# An antibody Fv against a Chloroflexota S26 signal peptidase

The binder covers a patch of short strands and connecting loops on an S26 family signal peptidase from a Chloroflexota bacterium. This surface mixes hydrophobic side chains with prolines, glycines and charged residues. All structures and binding calls here come from prediction, not from measurement.

Target sequence: MREVRVRARTPRGLTVLYLLRVKGDSMSPTLEEGHAVIGLSPRLIAVKPGRIIAFQRGADLYIKRALTREGDGWFVVGDNPARSTDSRRFGPVPQSAIRAVAVLGLAPLAFNLRRLLPI

Starting Fv: VH: QVQLVQSGAEVKKPGSSVKVSCKASGYTFTDYGIHWVRQAPGQGLEWMGVIFIKFKYIDYNQRFKGRVTITADESTSTAYMELSSLRSEDTAVYYCARPYEYSFIPAYWGQGTLVTVSS VL: DIVMTQTPLSLSVTPGQPASISCRSSRSSQPNDGRLYAHWYLQKPGQSPQLLIYKNSNRFIGVPDRFSGSGSGTDFTLKISRVEAEDVGVYYCSQTSYMPITFGQGTKLEIK

Predicted complex (target, then binder):
Amino acid sequence: MREVRVRARTPRGLTVLYLLRVKGDSMSPTLEEGHAVIGLSPRLIAVKPGRIIAFQRGADLYIKRALTREGDGWFVVGDNPARSTDSRRFGPVPQSAIRAVAVLGLAPLAFNLRRLLPI
Amino acid sequence: QVQLVQSGAEVKKPGSSVKVSCKASGYTFTDYGIHWVRQAPGQGLEWMGVIFIKFKYIDYNQRFKGRVTITADESTSTAYMELSSLRSEDTAVYYCARPYEYSFIPAYWGQGTLVTVSS
Amino acid sequence: DIVMTQTPLSLSVTPGQPASISCRSSRSSQPNDGRLYAHWYLQKPGQSPQLLIYKNSNRFIGVPDRFSGSGSGTDFTLKISRVEAEDVGVYYCSQTSYMPITFGQGTKLEIK
Repeated sequence: MREVRVRARTPRGLTVLYLLRVKGDSMSPTLEEGHAVIGLSPRLIAVKPGRIIAFQRGADLYIKRALTREGDGWFVVGDNPARSTDSRRFGPVPQSAIRAVAVLGLAPLAFNLRRLLPI
Repeated sequence: QVQLVQSGAEVKKPGSSVKVSCKASGYTFTDYGIHWVRQAPGQGLEWMGVIFIKFKYIDYNQRFKGRVTITADESTSTAYMELSSLRSEDTAVYYCARPYEYSFIPAYWGQGTLVTVSS
Repeated sequence: DIVMTQTPLSLSVTPGQPASISCRSSRSSQPNDGRLYAHWYLQKPGQSPQLLIYKNSNRFIGVPDRFSGSGSGTDFTLKISRVEAEDVGVYYCSQTSYMPITFGQGTKLEIK
């Protein structure tokens, strides 16, 4: 969950759209290795409890589910908690580190759309 | 108003199990977590674990590895904590607690359940 | 685990006088890690803990304004501007930013 392939920007140079590729199994079965994820900037779609987010941690980009708000940040957990390093280890993710809210997932071998936001 | 009402005191023998219940009212049960915290006589507070029903998230303090099981019954708005292989040092008051808003901060506490483990 | 260390472990206060309790966490946040906050509880004799202060300085509903909290980094403080008889009990600090959730060892406050 650490790869960014394509970005779209506003006229002011702000990134608003992300296309991400999932690595690892921390979000299994929701997101499997090799899935593509389409995300939108948190400026366009708010982080809320239960939403999947992509965030910067050091040099790496991670994707996890936002569980609770803690201060000015979000406690995140992988959907596969036994295989996930997340806020249980490193604490809440600050709002400033959040790059995208995941909205769609795409399977690598079939063009299957999976809605990642509840409606 | 939020209320958590726990089951009554229990006396148990070493090696047995105890299951404490915590019935919630005054809010939507599945929207919030339930913590379990214990306090040995004359001692401080020790977090045992938490369940968030909506997110299917359960986390345990590793100090209790394999001995504690936290469950919930949505139809009765009741959470349960079961502690197995009881020892005399498990004699304590066991509390359930609901977090403040969508956080992990224990805020609304049950009245406590005394569990006495004696030979 | 994050160890929360309280000082003092007990104090005796004349009614109307101020009181101060310190809590120190065993580590601060790493550069990439989430911020650590302290929460404060009072456990009156024979009662369940009750939340007083959350996220360093926010009073929980119904808590009198003589209670205040502050802190940053690893150092957190609960202050009572004028101690009253009803304030007797054991005070605990806590953190919920990292798992497992941990509590300080407690500070017993008595009236003298």

Binder residues carry H: for the heavy chain or L: for the light chain, and target residues have no prefix. Numbering runs sequentially along each chain rather than following an antibody scheme.

At the start, the heavy chain lies over Pro49, Gly50 and the stretch from Leu67 to Val77. The light chain reaches Arg57, Gly71 and the loop from Arg88 to Pro92. Each candidate is built on the best design so far and compared with it.

## 1. L:Tyr37Phe and L:Tyr98Lys

Applied to the starting binder, L:Tyr37Phe with L:Tyr98Lys is predicted to be highly detrimental to binding. L:Tyr37 in CDR-L1 rests on Gly71, and L:Tyr98 in CDR-L3 lies across Arg89, Phe90 and Gly91. The candidate has no reliable pose. Trading a ring for a positive charge near Arg89 looks more disruptive than losing a hydroxyl, but the effects are not separated.

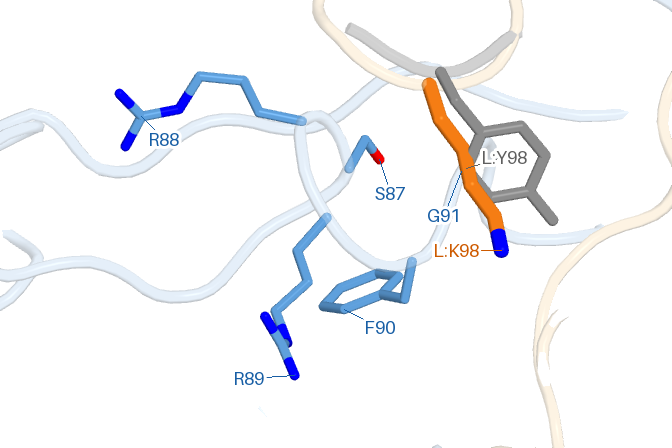
L:Tyr98Lys beside Arg89, Phe90 and Gly91, with the old side chain gray, the new one orange and target residues blue. The close-ups each come from a single predicted structure, whose polar contacts are dashed; the text goes by what most predictions agree on, which may be fewer bonds.

## 2. H:Ser103Leu and H:Phe104Glu

Consider H:Ser103Leu with H:Phe104Glu, which greatly worsens predicted binding. In CDR-H3, H:Ser103 only grazes Thr68, Arg69 and Glu70, while H:Phe104 leans on Leu67 and Phe75 and makes a backbone hydrogen bond to Glu70. The variant cannot be placed with confidence. Leucine may crowd the strand, and the new glutamate may repel Glu70.

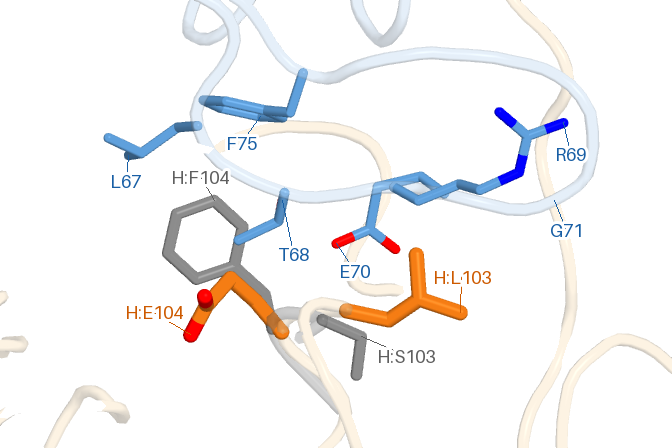
H:Ser103Leu and H:Phe104Glu overlaid on the earlier pose, near Leu67, Glu70 and Phe75.

## 3. H:Tyr57Ile and H:Phe104Met

The H:Tyr57Ile, H:Phe104Met variant is predicted to bind far less tightly than the best design so far. H:Tyr57 in CDR-H2 spans Leu67, Val77 and Arg88, so both replacements remove rings that touch Leu67. No dependable pose remains. The new side chains are still hydrophobic, which suggests that hydrophobicity alone is not enough for at least one position.

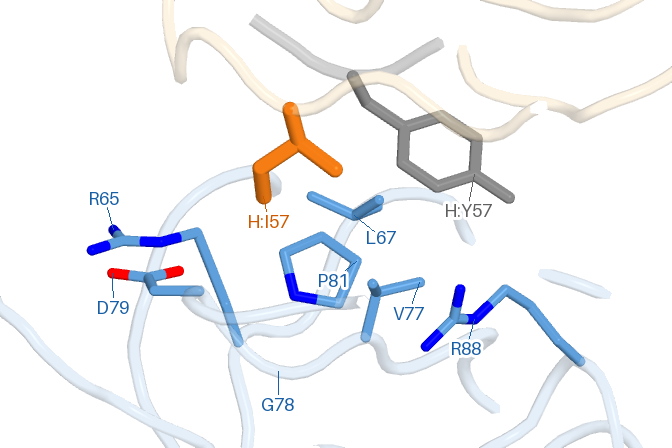
H:Tyr57Ile near Leu67, Val77 and Arg88.

## 4. H:Phe104Ile

Against the target, the H:Phe104Ile form is predicted to perform worse than the best design so far. This single replacement removes the ring from Leu67 and Phe75 and leaves the pose uncertain. Isoleucine is shorter and branches close to the backbone, so it may miss Phe75 or disturb the hydrogen bond to Glu70.

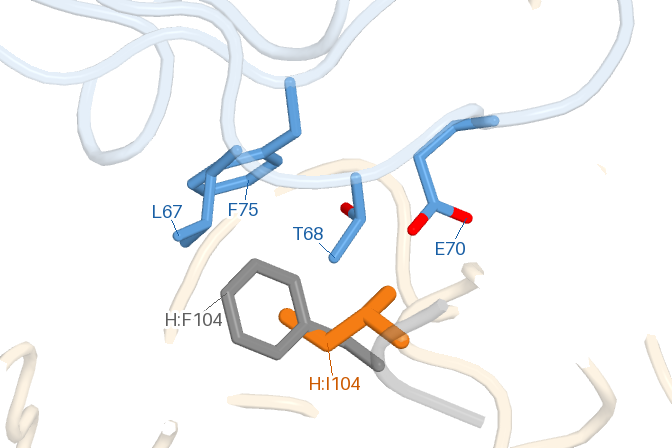
H:Phe104Ile among Leu67, Thr68, Glu70 and Phe75.

## 5. H:Phe55His and L:Ser97Pro

Predicted affinity after H:Phe55His and L:Ser97Pro is sharply reduced. H:Phe55 in CDR-H2 covers Pro49, Gly50 and Leu67, and L:Ser97 in CDR-L3 touches Pro92. The new complex is too uncertain to show contacts. Histidine brings polarity to a nonpolar patch and proline constrains the loop, so either could be responsible.

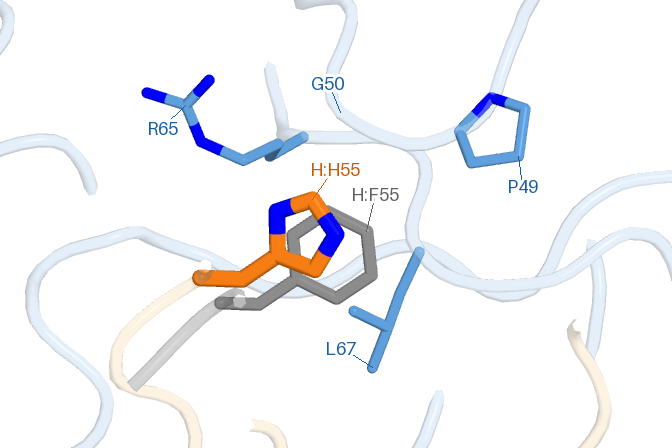
H:Phe55His beside Pro49, Gly50 and Leu67.

## 6. H:Phe104Glu and L:Asn32Glu

With H:Phe104Glu and L:Asn32Glu, the binder is expected to hold the target far less firmly. L:Asn32 in CDR-L1 sits against Arg57 and shares a backbone hydrogen bond with it. Glutamate might seem a good partner for that arginine, but no credible pose emerges. Possible repulsion between H:Glu104 and Glu70 prevents a separate verdict on L:Glu32.

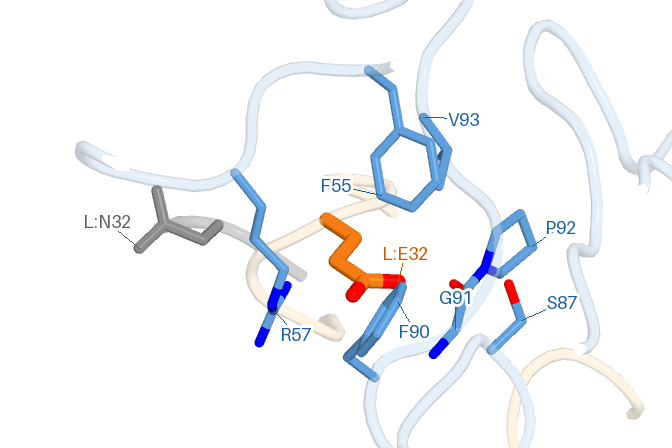
L:Asn32Glu overlaid on the earlier pose, near Arg57, Phe90 and Pro92.

## 7. L:Tyr37Leu

Applied alone, L:Tyr37Leu is predicted to be roughly neutral for binding. Leucine rests on Gly71 as tyrosine does, suggesting that this contact needs no ring. Nearby, L:Asn32 eases away from Arg57 and L:Asp33 from Phe90. The starting design remains the best so far.

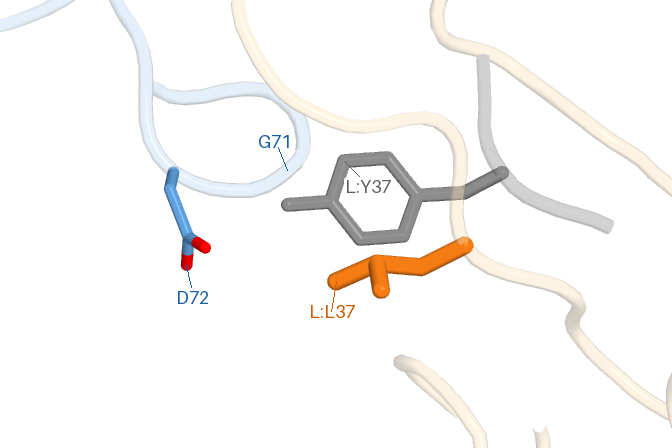
L:Tyr37Leu next to Gly71 and Asp72.

## 8. H:Tyr102Asp and L:Tyr37Leu

Consider H:Tyr102Asp with L:Tyr37Leu, which improves predicted binding. In CDR-H3, aspartate keeps the tyrosine's contact with Pro49 and its backbone-to-backbone hydrogen bond with Arg69, and now also nestles against that arginine. L:Leu37 stays on Gly71. Some contacts lapse, including H:Phe104 with Leu67, the packing of L:Asn32 against Arg57, and the L:Gly34 hydrogen bond to Phe90.

Since leucine alone is neutral, the gain probably comes from aspartate. Its negative charge may suit Arg69, although no salt bridge is modelled. Both replacements carry forward.

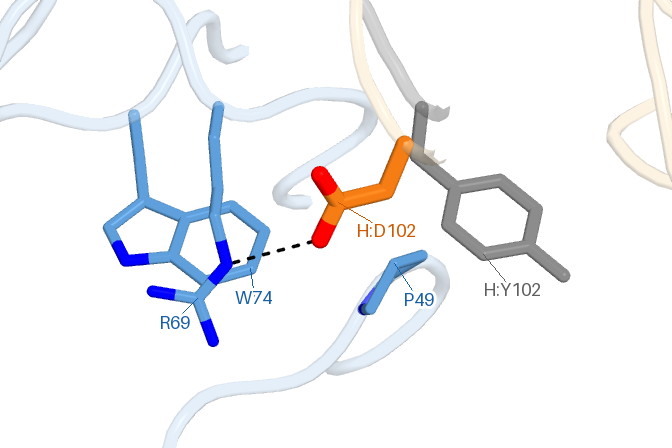
H:Tyr102Asp beside Pro49, Arg69 and Trp74.

## 9. L:Arg35Tyr and L:Tyr98Ile

The L:Arg35Tyr, L:Tyr98Ile variant is predicted to bind less tightly than the best design so far. L:Arg35 in CDR-L1 forms a salt bridge with Asp72, whereas tyrosine finds no lasting contact. L:Ile98 only skims the loop where L:Tyr98 covers Phe90 and Gly91.

L:Asn32 gains contact with Pro94, but Glu70 loses its hydrogen bond from L:Thr96 and its packing with H:Phe104, and L:Leu37 leaves Gly71. Both replacements plausibly contribute to the decline.

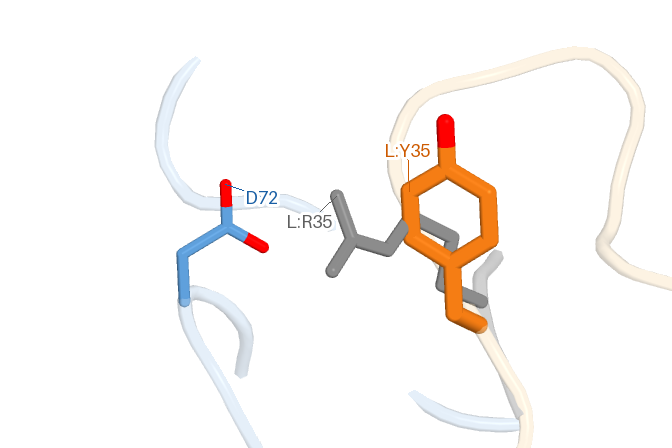
L:Arg35Tyr near Asp72.

## 10. H:Ser103Val

Against the target, the H:Ser103Val form is predicted to perform far worse than the best design so far. Serine makes only glancing contact with Thr68, Arg69 and Glu70, yet replacing it leaves no trustworthy pose. Lost contacts hardly explain this. Its neighbours on both sides hydrogen-bond to the target, so a larger side chain may push them out of register.

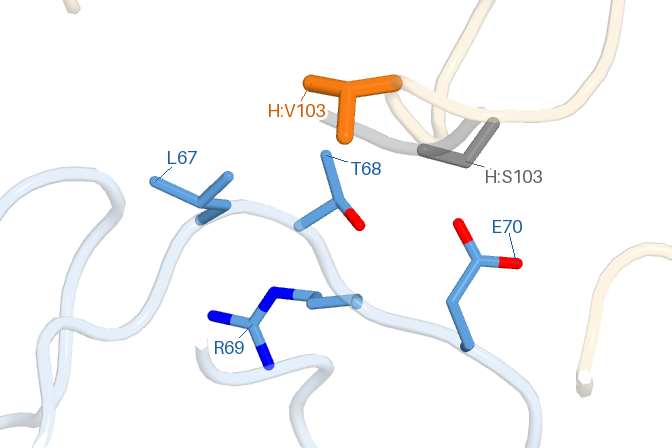
H:Ser103Val overlaid on the earlier pose, alongside Thr68, Arg69 and Glu70.

## 11. H:Tyr57Ile and H:Asp102Val

Computed affinity after H:Tyr57Ile and H:Asp102Val is much reduced. The pair removes the ring over Leu67 and Val77 along with the negative charge beside Arg69, and the binder finds no settled position. H:Tyr57Ile again accompanies a large loss, but its own share remains unknown.

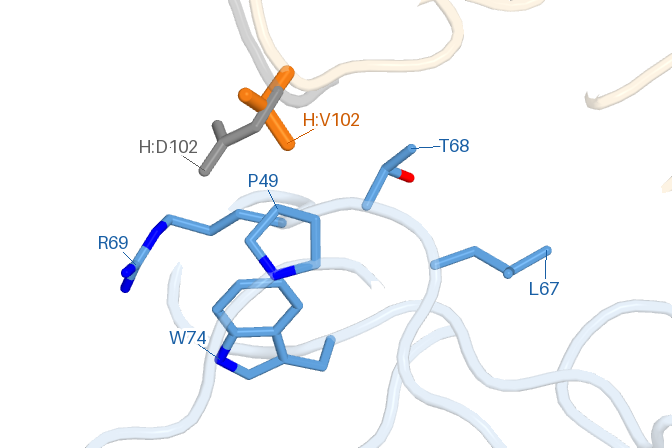
H:Asp102Val near Pro49, Arg69 and Trp74.

## 12. H:Phe55Asn and L:Tyr98Asp

With H:Phe55Asn and L:Tyr98Asp, the binder is predicted to hold the target much less firmly. Small polar groups replace one ring on Pro49, Gly50 and Leu67 and another on Phe90 and Gly91. The resulting pose is unreliable. Losing broad nonpolar cover in both chains is a plausible cause.

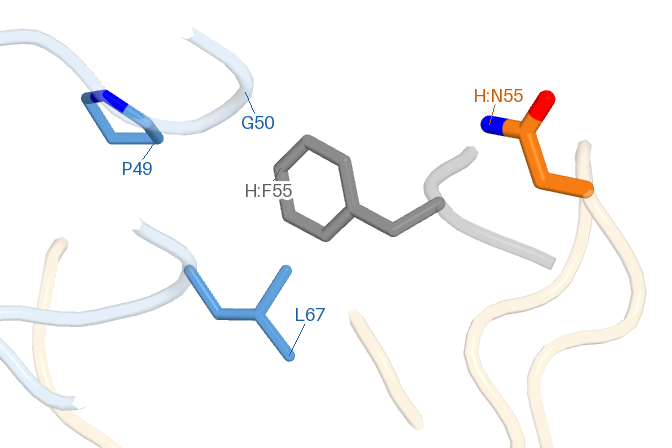
H:Phe55Asn overlaid on the earlier pose, by Pro49, Gly50 and Leu67.

## 13. L:Gly34Ala

Applied to the best design so far, L:Gly34Ala is predicted to be beneficial for binding. By this stage the CDR-L1 glycine only brushes Pro92. Alanine fits against both Asp72 and Pro92 and restores a backbone-to-backbone hydrogen bond with Pro92, while L:Arg35 gains a backbone hydrogen bond to Asp72. The methyl group probably fills a small gap and steadies the loop. This replacement carries forward.

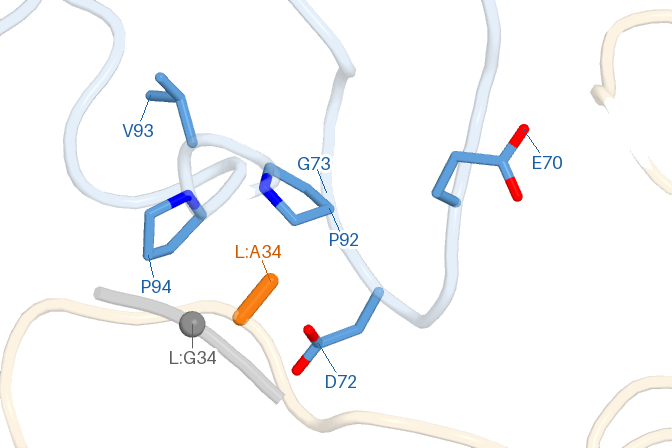
L:Gly34Ala near Asp72, Gly73 and Pro92.

## 14. H:Ser103Asn and L:Asn32Gln

Consider H:Ser103Asn with L:Asn32Gln, which severely worsens predicted binding. Both original residues touch the target lightly, H:Ser103 along Thr68 to Glu70 and L:Asn32 at Arg57 and Pro94. The enlarged pair yields no convincing pose. Crowding at H:103 would fit the leucine and valine results, though glutamine may also contribute.

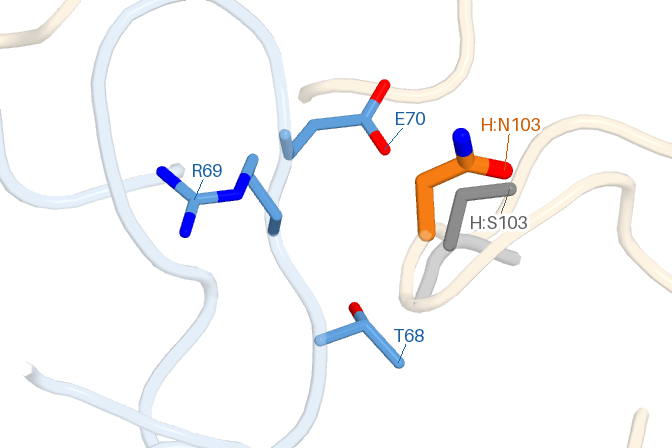
H:Ser103Asn alongside Thr68, Arg69 and Glu70.

## 15. H:Ile105His

The H:Ile105His variant is predicted to bind far less tightly than the best design so far. Either side chain at this CDR-H3 position only grazes Glu70, so the effect appears indirect. H:Phe104 loses Phe75, L:Leu37 loses Gly71, and L:Arg35 loses its backbone hydrogen bond to Asp72, while H:Phe52 gains Leu67. Isoleucine may support the loop arrangement on which both chains depend.

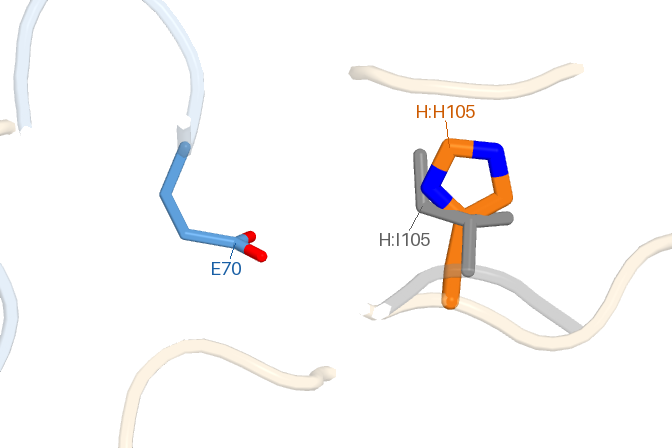
H:Ile105His near Glu70.

## 16. H:Phe104Lys and L:Ser97Asn

Against the target, the H:Phe104Lys, L:Ser97Asn form is predicted to perform better than the best design so far. Like the phenylalanine at this stage, lysine lies against Thr68, Glu70 and Phe75 and keeps the backbone hydrogen bond to Glu70. It also adds a salt bridge with Glu70. L:Asn97 retains the Pro92 contact and gains a hydrogen bond to the Gly71 backbone.

Lysine's long carbon chain apparently stands in for the ring while supplying a complementary charge that isoleucine, methionine and glutamate lack. Neither replacement is tested alone, so the gain belongs to the pair, and both are kept.

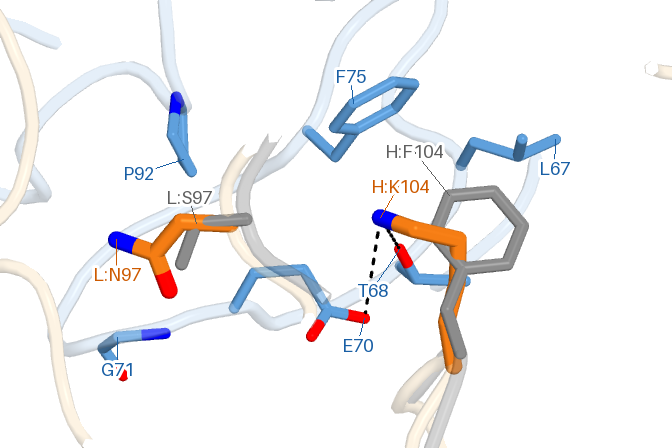
H:Phe104Lys and L:Ser97Asn with Thr68, Glu70, Gly71, Phe75 and Pro92.

## The final design

Candidate 16 is the best overall, with a confidently modelled interface and predicted binding far better than the start. It carries H:Tyr102Asp, H:Phe104Lys, L:Gly34Ala, L:Tyr37Leu and L:Ser97Asn.

Final Fv: VH: QVQLVQSGAEVKKPGSSVKVSCKASGYTFTDYGIHWVRQAPGQGLEWMGVIFIKFKYIDYNQRFKGRVTITADESTSTAYMELSSLRSEDTAVYYCARPYEDSKIPAYWGQGTLVTVSS VL: DIVMTQTPLSLSVTPGQPASISCRSSRSSQPNDARLLAHWYLQKPGQSPQLLIYKNSNRFIGVPDRFSGSGSGTDFTLKISRVEAEDVGVYYCSQTNYMPITFGQGTKLEIK

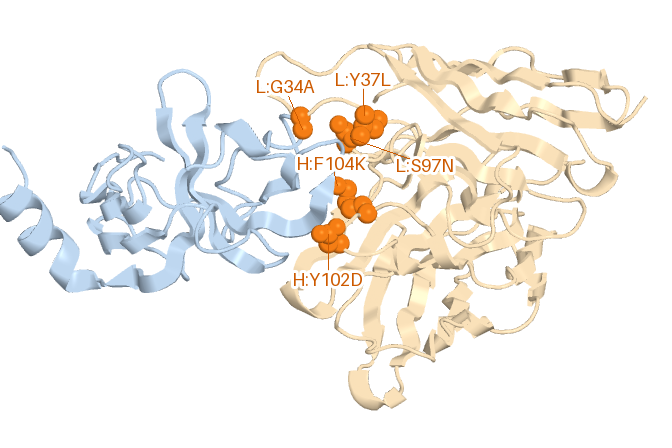
The whole final complex, with the target pale blue, the binder pale orange and side chains that differ from the start as orange spheres.

## What this target wants from a binder

The predictions favor matched charges around a backbone-bonded CDR-H3. Aspartate at H:102 sits beside Arg69, and lysine at H:104 pairs with Glu70 while reaching Phe75. In CDR-L1, L:Asp33 pairs with Arg57 and L:Arg35 with Asp72.

They also favor keeping rings at H:55 and H:57 over Pro49, Leu67 and Val77, and at L:98 over Gly91, although these positions are only changed in pairs. Along the Gly71, Asp72 and Pro92 surface, modest side chains fit: alanine at L:34, asparagine at L:97 and leucine at L:37, where tyrosine serves about as well.

The changes to avoid are larger side chains at H:103, histidine at H:105, and isoleucine or probably glutamate at H:104. The predictions favor leaving H:Ser103 and H:Ile105 in place, even though they make little direct contact with the target.